User: The target is a phosphopantetheine-binding protein from Pinirhizobacter. How does this 87-residue minibinder sit on it?

Target: MNSKIELSPAEDAALATVVSLLSDLTADYDISIPHDPYVELQGSLGLDSIDVTQLSSDLQSHYGPTVNLAEYCSRLDLDAIYHLSLGDIARYVTSVHSPGAS

Starting design: SREAFFDWVIERLVREDGREEVAEELRRGSERLSDPELREYFAELIEAVRSPESLRALLERIEASPLPESKKAVLYGKLFDIARRRQ

In silico complex, binder last:
Amino acid sequence: MNSKIELSPAEDAALATVVSLLSDLTADYDISIPHDPYVELQGSLGLDSIDVTQLSSDLQSHYGPTVNLAEYCSRLDLDAIYHLSLGDIARYVTSVHSPGAS
Amino acid sequence: SREAFFDWVIERLVREDGREEVAEELRRGSERLSDPELREYFAELIEAVRSPESLRALLERIEASPLPESKKAVLYGKLFDIARRRQ
């Protein structure tokens, strides 16, 4: 009953990194960032577009310039961004970040 | 459509009551940004929410501008966030 999203090992490692960066970014907020691919950045956690921009900067610092969440989001409509999940971000990161391509 | 988004935002942000609150939300959002170009657009948005005509004119200028799509998304995203909470 819990097999709605299955992340690859690489995607699960990316999710862990996303959770870690997000936890740091939101350290002063009264929220907790779960290791849960279904949790939505804005829709579940209540973060706004500026928080997404800060996460994008942190991801790029971590992974290098090939990862650009803000650019990825710029090609989505705003409702899709509102419902963007931690799993979606992890899959994006994995899809564009390659150990041999950086 | 973009036009429908602009109509939806204008209807919710430019109301007789609550204009000061919208301006304050934009100001607080601007203070969290380090990018001077985005901060400047936020300042323009704060003034533009005084009337539907001024806000529409500014939104059209942003859309037509050479501003990177990622930066337009920050501006439109903040307006969406505010508008979504207002009825």

Advisor: Every structure and binding outcome here comes from computational prediction, not measurement. The binder's fifth helix lies across target Ser49, Thr53, Ala70, Ser74 and Leu78. Binder Arg32, Lys78 and Arg84 pair with target aspartates, while binder Phe5 and Leu33 add hydrophobic contacts. Each step is compared with the baseline, the best design so far.

User: Binder Arg32 forms salt bridges with target Asp48 and Asp51 and rests against Ile50. Does arginine 32 to aspartate improve attachment?

Advisor: No, it is predicted to attach far less well. No reliable pose emerges, probably because a negative charge now faces an acidic patch.

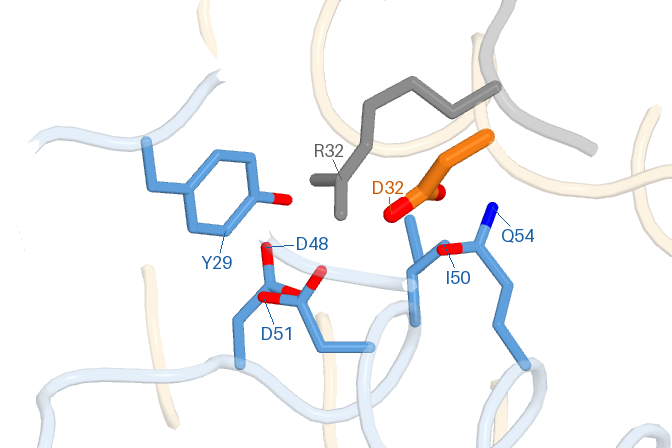
Arginine 32 to aspartate, overlaid on the earlier pose near target Asp48, Ile50 and Asp51, with the old side chain gray, the new orange and the target blue. Each close-up shows one of several predicted models, with close polar atoms joined by dashes; the text counts only contacts that most of the models share.

User: Binder Arg84 pairs with target Asp79 and touches Tyr82. Does arginine 84 to histidine make a better or worse binder?

Advisor: A worse one, by prediction, with its placement uncertain. Shorter and mostly neutral, histidine probably cannot sustain the salt bridge.

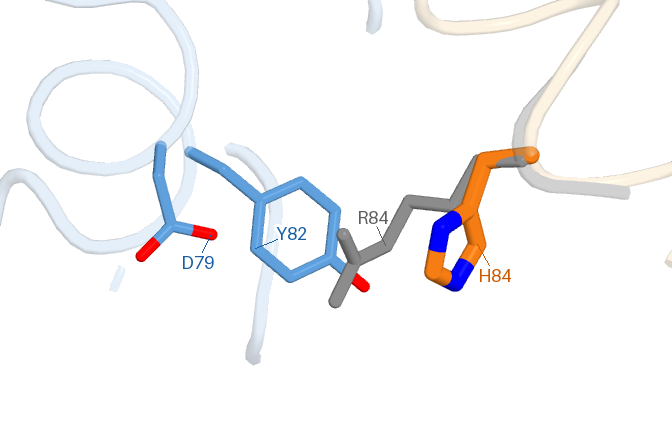
Arginine 84 to histidine, overlaid on the earlier pose near target Asp79 and Tyr82.

User: Binder Lys78 pairs with target Asp48, and its backbone hydrogen-bonds to Ser49. Does lysine 78 to isoleucine, with arginine 84 to serine, keep, gain or lose binding?

Advisor: It is likely to lose a great deal, and has no dependable pose. Both substitutions remove positive charge facing aspartates, so neither can be singled out.

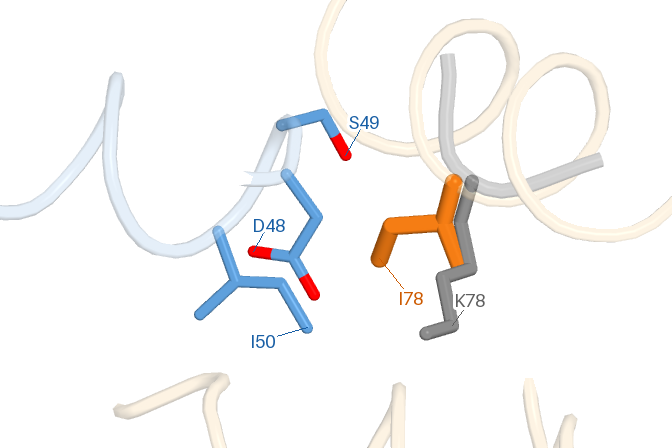
Lysine 78 to isoleucine, overlaid on the earlier pose near target Asp48, Ser49 and Ile50.

User: Does arginine 84 to alanine alone, at the contact with target Asp79 and Tyr82, improve attachment?

Advisor: No, predicted attachment is far weaker, with no settled pose. A methyl group presumably offers neither the charge nor the reach needed.

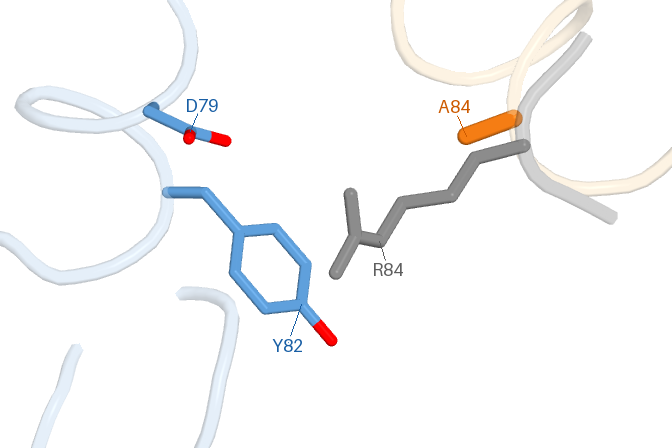
Arginine 84 to alanine, near target Asp79 and Tyr82.

User: Binder Leu33, in a loop, touches target Ile50. Is leucine 33 to tyrosine, with arginine 84 to isoleucine, better or worse?

Advisor: Much worse in the model, which cannot place it reliably. Losing Arg84 could suffice, leaving the tyrosine's effect unknown.

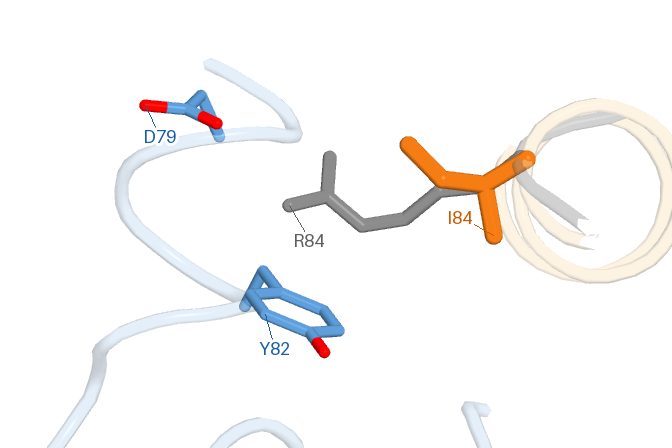
Arginine 84 to isoleucine, overlaid on the earlier pose near target Asp79 and Tyr82.

User: In the fifth helix, binder Ser70 touches target Ala70, and binder Ala73 touches target Ser74. What is expected from serine 70 to aspartate with alanine 73 to tyrosine?

Advisor: A likely gain in binding, and both enter the baseline. Binder Asp70 hydrogen-bonds to target Asn68 and touches Ala70 and Glu71. Binder Tyr73 spreads across target Ser49, Val52, Ala70, Cys73, Ser74, Leu78 and Ile81, apparently filling space alanine leaves empty. Binder Gly77 and Asp81 gain hydrogen bonds to target Ser49 and Gln42 respectively, although binder Leu33's contact and Lys78's backbone bond lapse. This step cannot divide the credit.

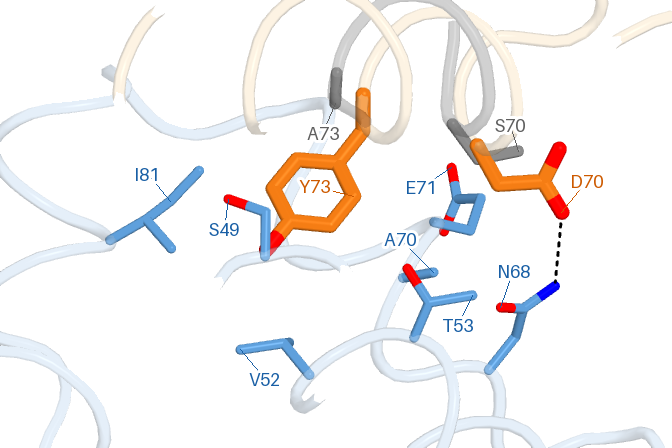
Alanine 73 to tyrosine and serine 70 to aspartate, near target Val52, Asn68, Ala70 and Ile81.

User: Binder Phe80 contacts target Leu78, and binder Arg32 holds target Asp48 and Asp51. Does arginine 32 to isoleucine, with phenylalanine 80 to tyrosine, improve attachment?

Advisor: No, modelled attachment falls sharply, and the pose is unresolved. The missing salt bridges are a plausible cause, though the added hydroxyl may contribute.

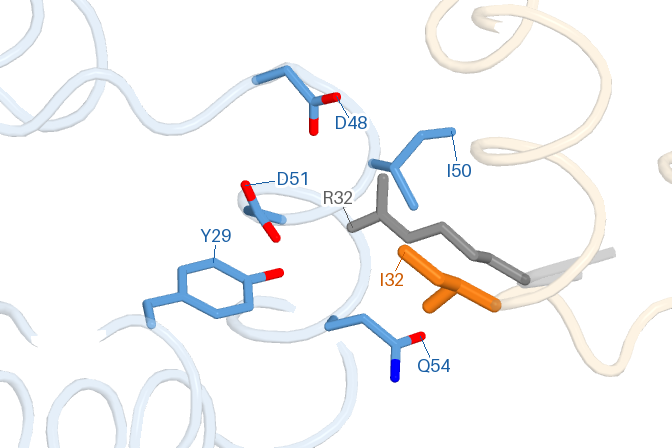
Arginine 32 to isoleucine, near target Asp48, Ile50 and Asp51.

User: Binder Glu69 only grazes target Ser74. Is glutamate 69 to glycine better or worse?

Advisor: It is a better binder by prediction and becomes the baseline. Glycine also just grazes target Ser74, so the contacts do not explain the gain.

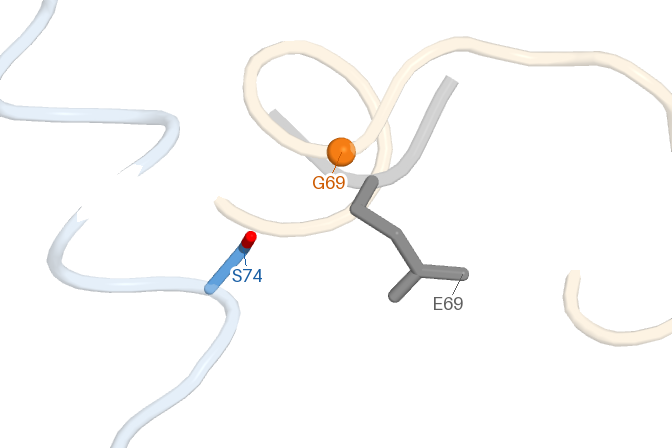
Glutamate 69 to glycine, beside target Ser74.

User: Does arginine 32 to serine, facing target Asp48, Ile50 and Asp51, keep, gain or lose binding?

Advisor: A large loss is likely. Serine makes no salt bridges and scarcely reaches target Ile50, although binder Lys78 regains its backbone bond. Even a neutral replacement fares badly, suggesting that arginine's charge and length matter.

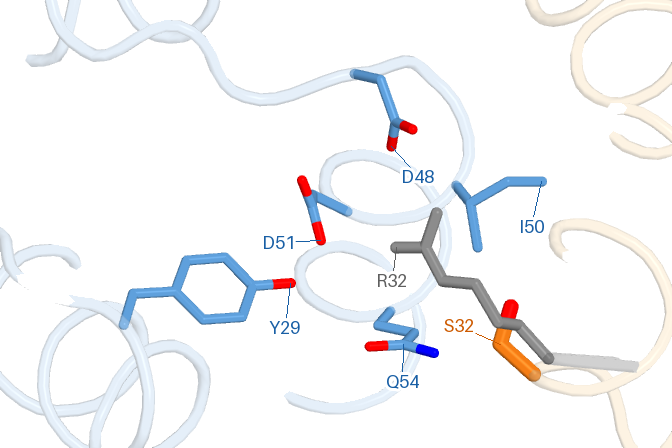
Arginine 32 to serine, near target Asp48, Ile50 and Asp51.

User: Binder Gly69 skims target Ser74, and binder Asp70 bonds to target Asn68. Does glycine 69 to histidine, with aspartate 70 to asparagine, improve attachment?

Advisor: No, it is predicted to attach far less well. Histidine brushes target Glu71 and Ser74, while asparagine retains only target Ala70. Hydrogen bonds around target Ser49 also rearrange, so either substitution may be shifting the helix.

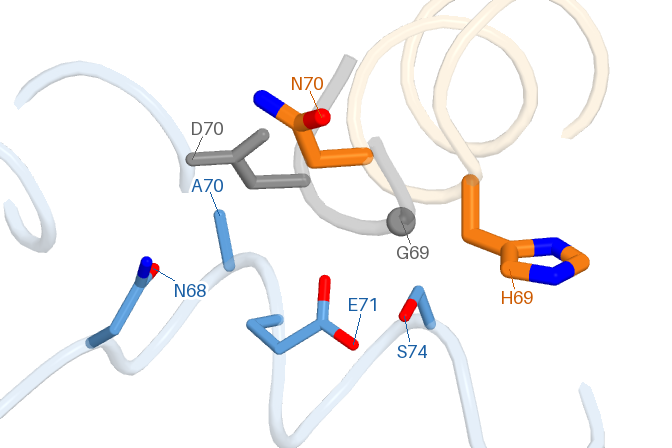
Aspartate 70 to asparagine and glycine 69 to histidine, near target Asn68, Ala70, Glu71 and Ser74.

User: Binder Phe5, in the first helix, touches target Leu78, and binder Gly29, in the second, grazes target Ile50. Is phenylalanine 5 to tryptophan, with glycine 29 to phenylalanine, better or worse?

Advisor: Far worse, as computed. Tryptophan contacts target Asp77 and Leu78, and the new phenylalanine meets target Ile50. Binder Arg32, however, loses its salt bridges and its Ile50 contact, perhaps crowded out by that neighboring ring.

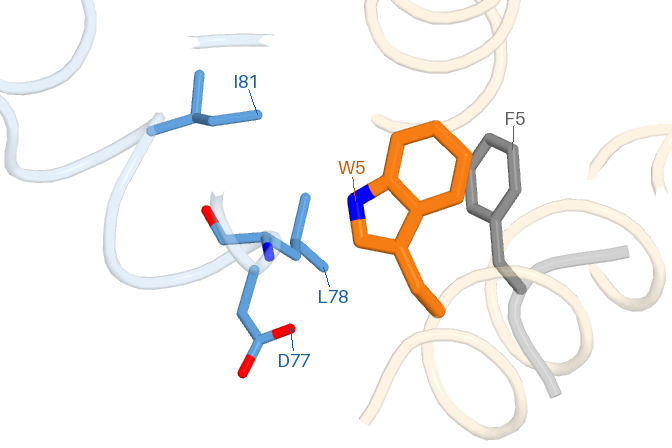
Phenylalanine 5 to tryptophan, near target Asp77, Leu78 and Ile81.

User: Binder Tyr73 hydrogen-bonds to target Ser49 and covers the patch around Val52 and Ile81. What is expected from tyrosine 73 to glutamine?

Advisor: A large predicted loss of binding. Glutamine retains only target Ser74 and Ile81, and binder Asp70 loses its bond to target Asn68. The broad ring seems both to fill the patch and to position the helix.

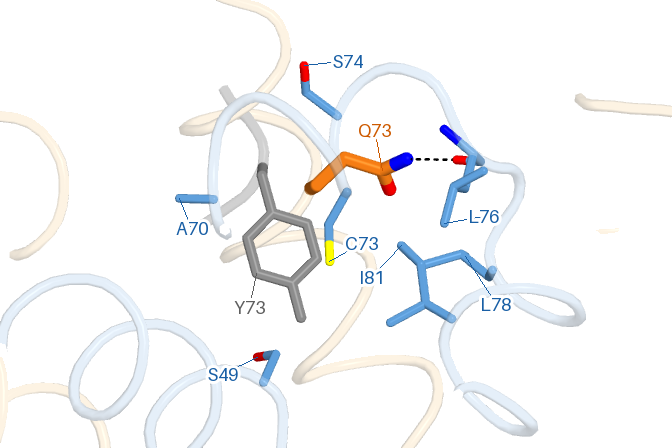
Tyrosine 73 to glutamine, near target Ser49, Cys73, Ser74 and Ile81.

User: Binder Phe6 has no steady target contact, and binder Lys78 now rests on target Ile50. Does phenylalanine 6 to tyrosine, with lysine 78 to phenylalanine, improve attachment?

Advisor: Yes, it is predicted to attach better, and both join the baseline. Binder Phe78 lies against target Ile50, and binder Leu33 returns there. A ring plausibly suits that hydrophobic side chain. Binder Tyr6 makes no lasting contact, though an indirect effect remains possible.

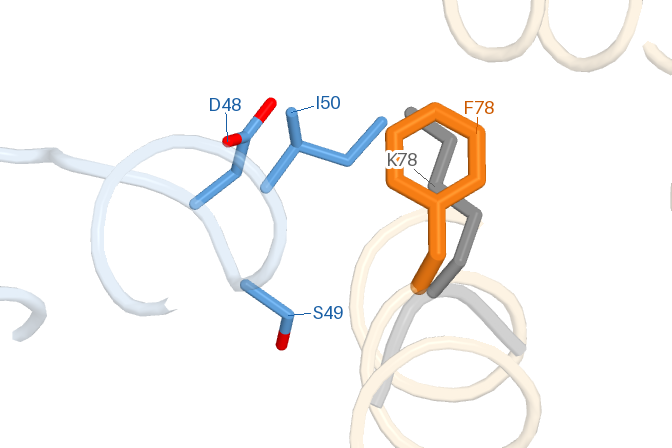
Lysine 78 to phenylalanine, near target Asp48, Ser49 and Ile50.

User: Is phenylalanine 5 to tryptophan alone, against target Leu78, better or worse?

Advisor: Neither; predicted binding stays comparable, and the baseline keeps phenylalanine. Tryptophan makes the same contact. This points to glycine 29 to phenylalanine as the earlier problem, although the baseline has since changed.

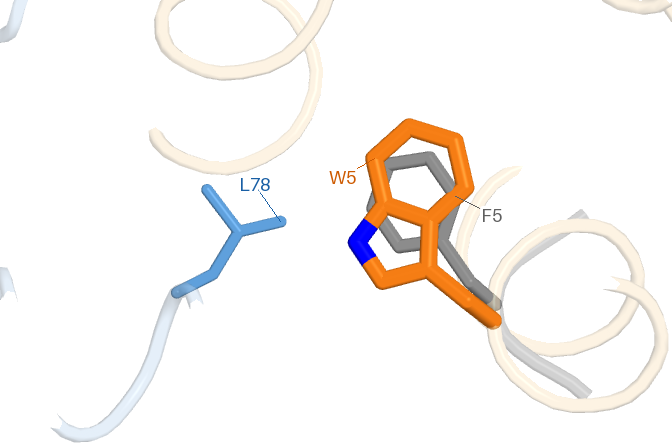
Phenylalanine 5 to tryptophan, beside target Leu78.

User: Binder Phe78 contacts target Ile50. Does phenylalanine 78 to leucine keep, gain or lose binding?

Advisor: It is likely to lose a lot. Leucine still touches target Ile50, but binder Arg84 loses its salt bridge to target Asp79. Hydrophobicity alone seems insufficient; the ring's shape may help seat the helix.

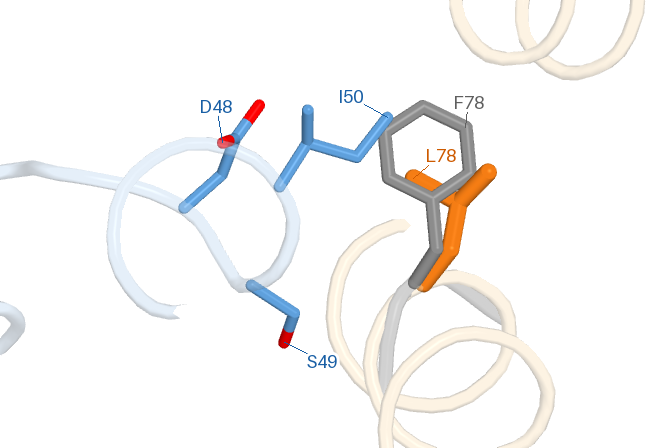
Phenylalanine 78 to leucine, near target Asp48, Ser49 and Ile50.

User: Binder Asp81 hydrogen-bonds to target Gln42 and Ser49, close to the like-charged Asp48. Does aspartate 81 to tyrosine improve attachment?

Advisor: No, modelled attachment is far weaker. Tyrosine bonds to the backbone of target Gly46 and touches Leu47 and Asp48, but the original hydrogen bonds vanish, as do those from binder Asp70 and Tyr73. The compact polar network apparently outweighs the charge repulsion.

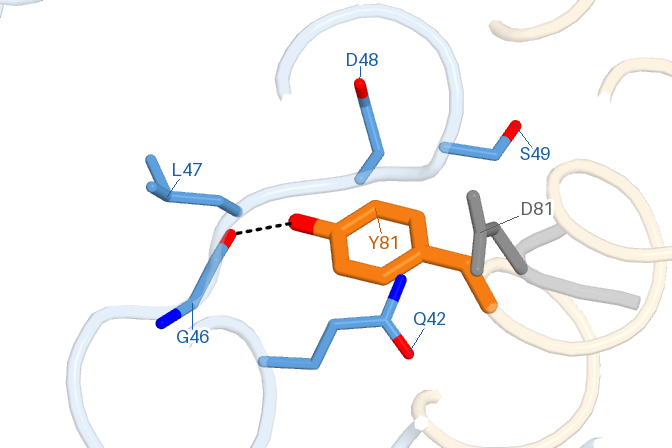
Aspartate 81 to tyrosine, near target Gln42, Gly46, Asp48 and Ser49.

User: Binder Phe78 meets target Ile50, and binder Arg84 meets target Asp79 and Tyr82. Is phenylalanine 78 to lysine, with arginine 84 to methionine, better or worse?

Advisor: A far worse binder, by prediction. Lysine pairs with target Asp48 and makes a backbone bond to Ser49, but methionine finds no steady partner. Both substitutions may contribute.

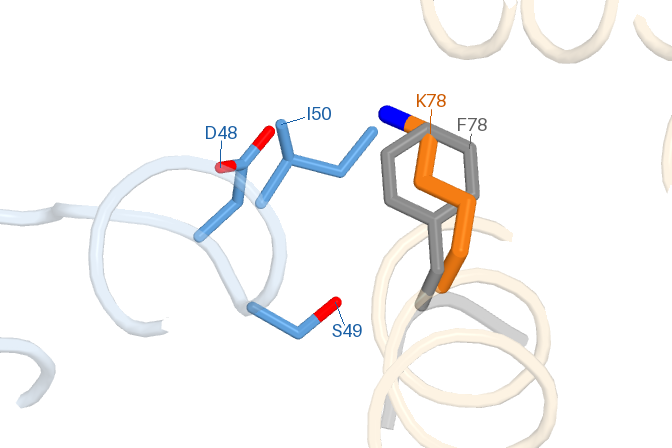
Phenylalanine 78 to lysine, near target Asp48, Ser49 and Ile50.

User: Binder Gly69 skims target Ala70 and Ser74, beside binder Asp70's bond to target Asn68. What is expected from glycine 69 to methionine with aspartate 70 to isoleucine?

Advisor: Binding is likely to fall steeply. Methionine just brushes target Ser74, isoleucine touches only target Ala70, and binder Tyr73 loses target Ser49, Ala70 and Cys73 interactions. The missing Asn68 bond or the added bulk could be responsible.

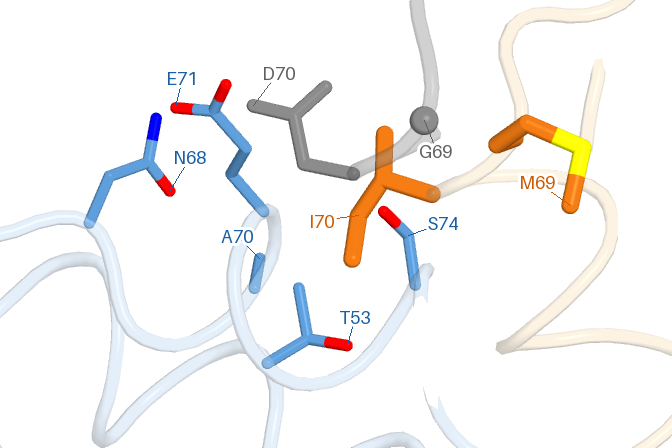
Aspartate 70 to isoleucine and glycine 69 to methionine, near target Asn68, Ala70, Glu71 and Ser74.

User: Which design comes out best overall?

Advisor: The one carrying Tyr6, Gly69, Asp70, Tyr73 and Phe78. It is predicted to bind far better than the start, with a confidently modelled interface.

Final design: SREAFYDWVIERLVREDGREEVAEELRRGSERLSDPELREYFAELIEAVRSPESLRALLERIEASPLPGDKKYVLYGFLFDIARRRQ

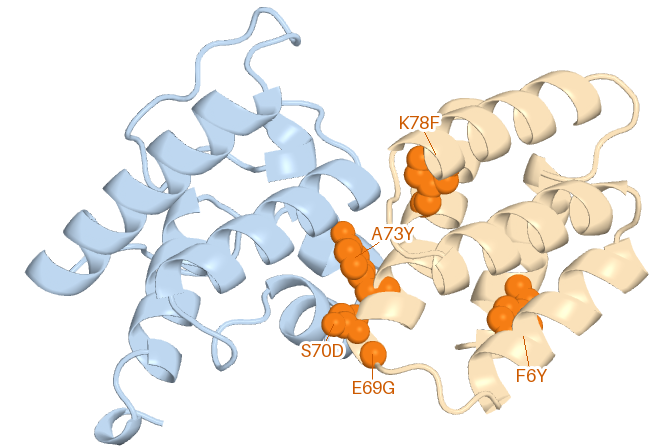
The final complex, with the target pale blue, the binder pale orange and side chains differing from the start as orange spheres.

User: What does this target want from a binder?

Advisor: The predictions favor long, positive side chains at binder Arg32, facing target Asp48 and Asp51, and binder Arg84, facing target Asp79. They favor aromatic rings at binder Tyr73, over the patch around target Val52 and Ile81, and binder Phe78, against target Ile50. Binder position 5 accepts phenylalanine or tryptophan against target Leu78.

Short hydrogen-bonding side chains suit binder Asp81, at target Gln42 and Ser49, and probably binder Asp70, at target Asn68, though position 70 never changes alone. Glycine is favored at binder position 69, for unclear reasons.

The predictions argue against replacing either arginine, shrinking the rings at binder positions 73 and 78, or adding bulk at position 81 and probably 29. New contacts seem to count for little when they displace the salt bridges and hydrogen bonds already there.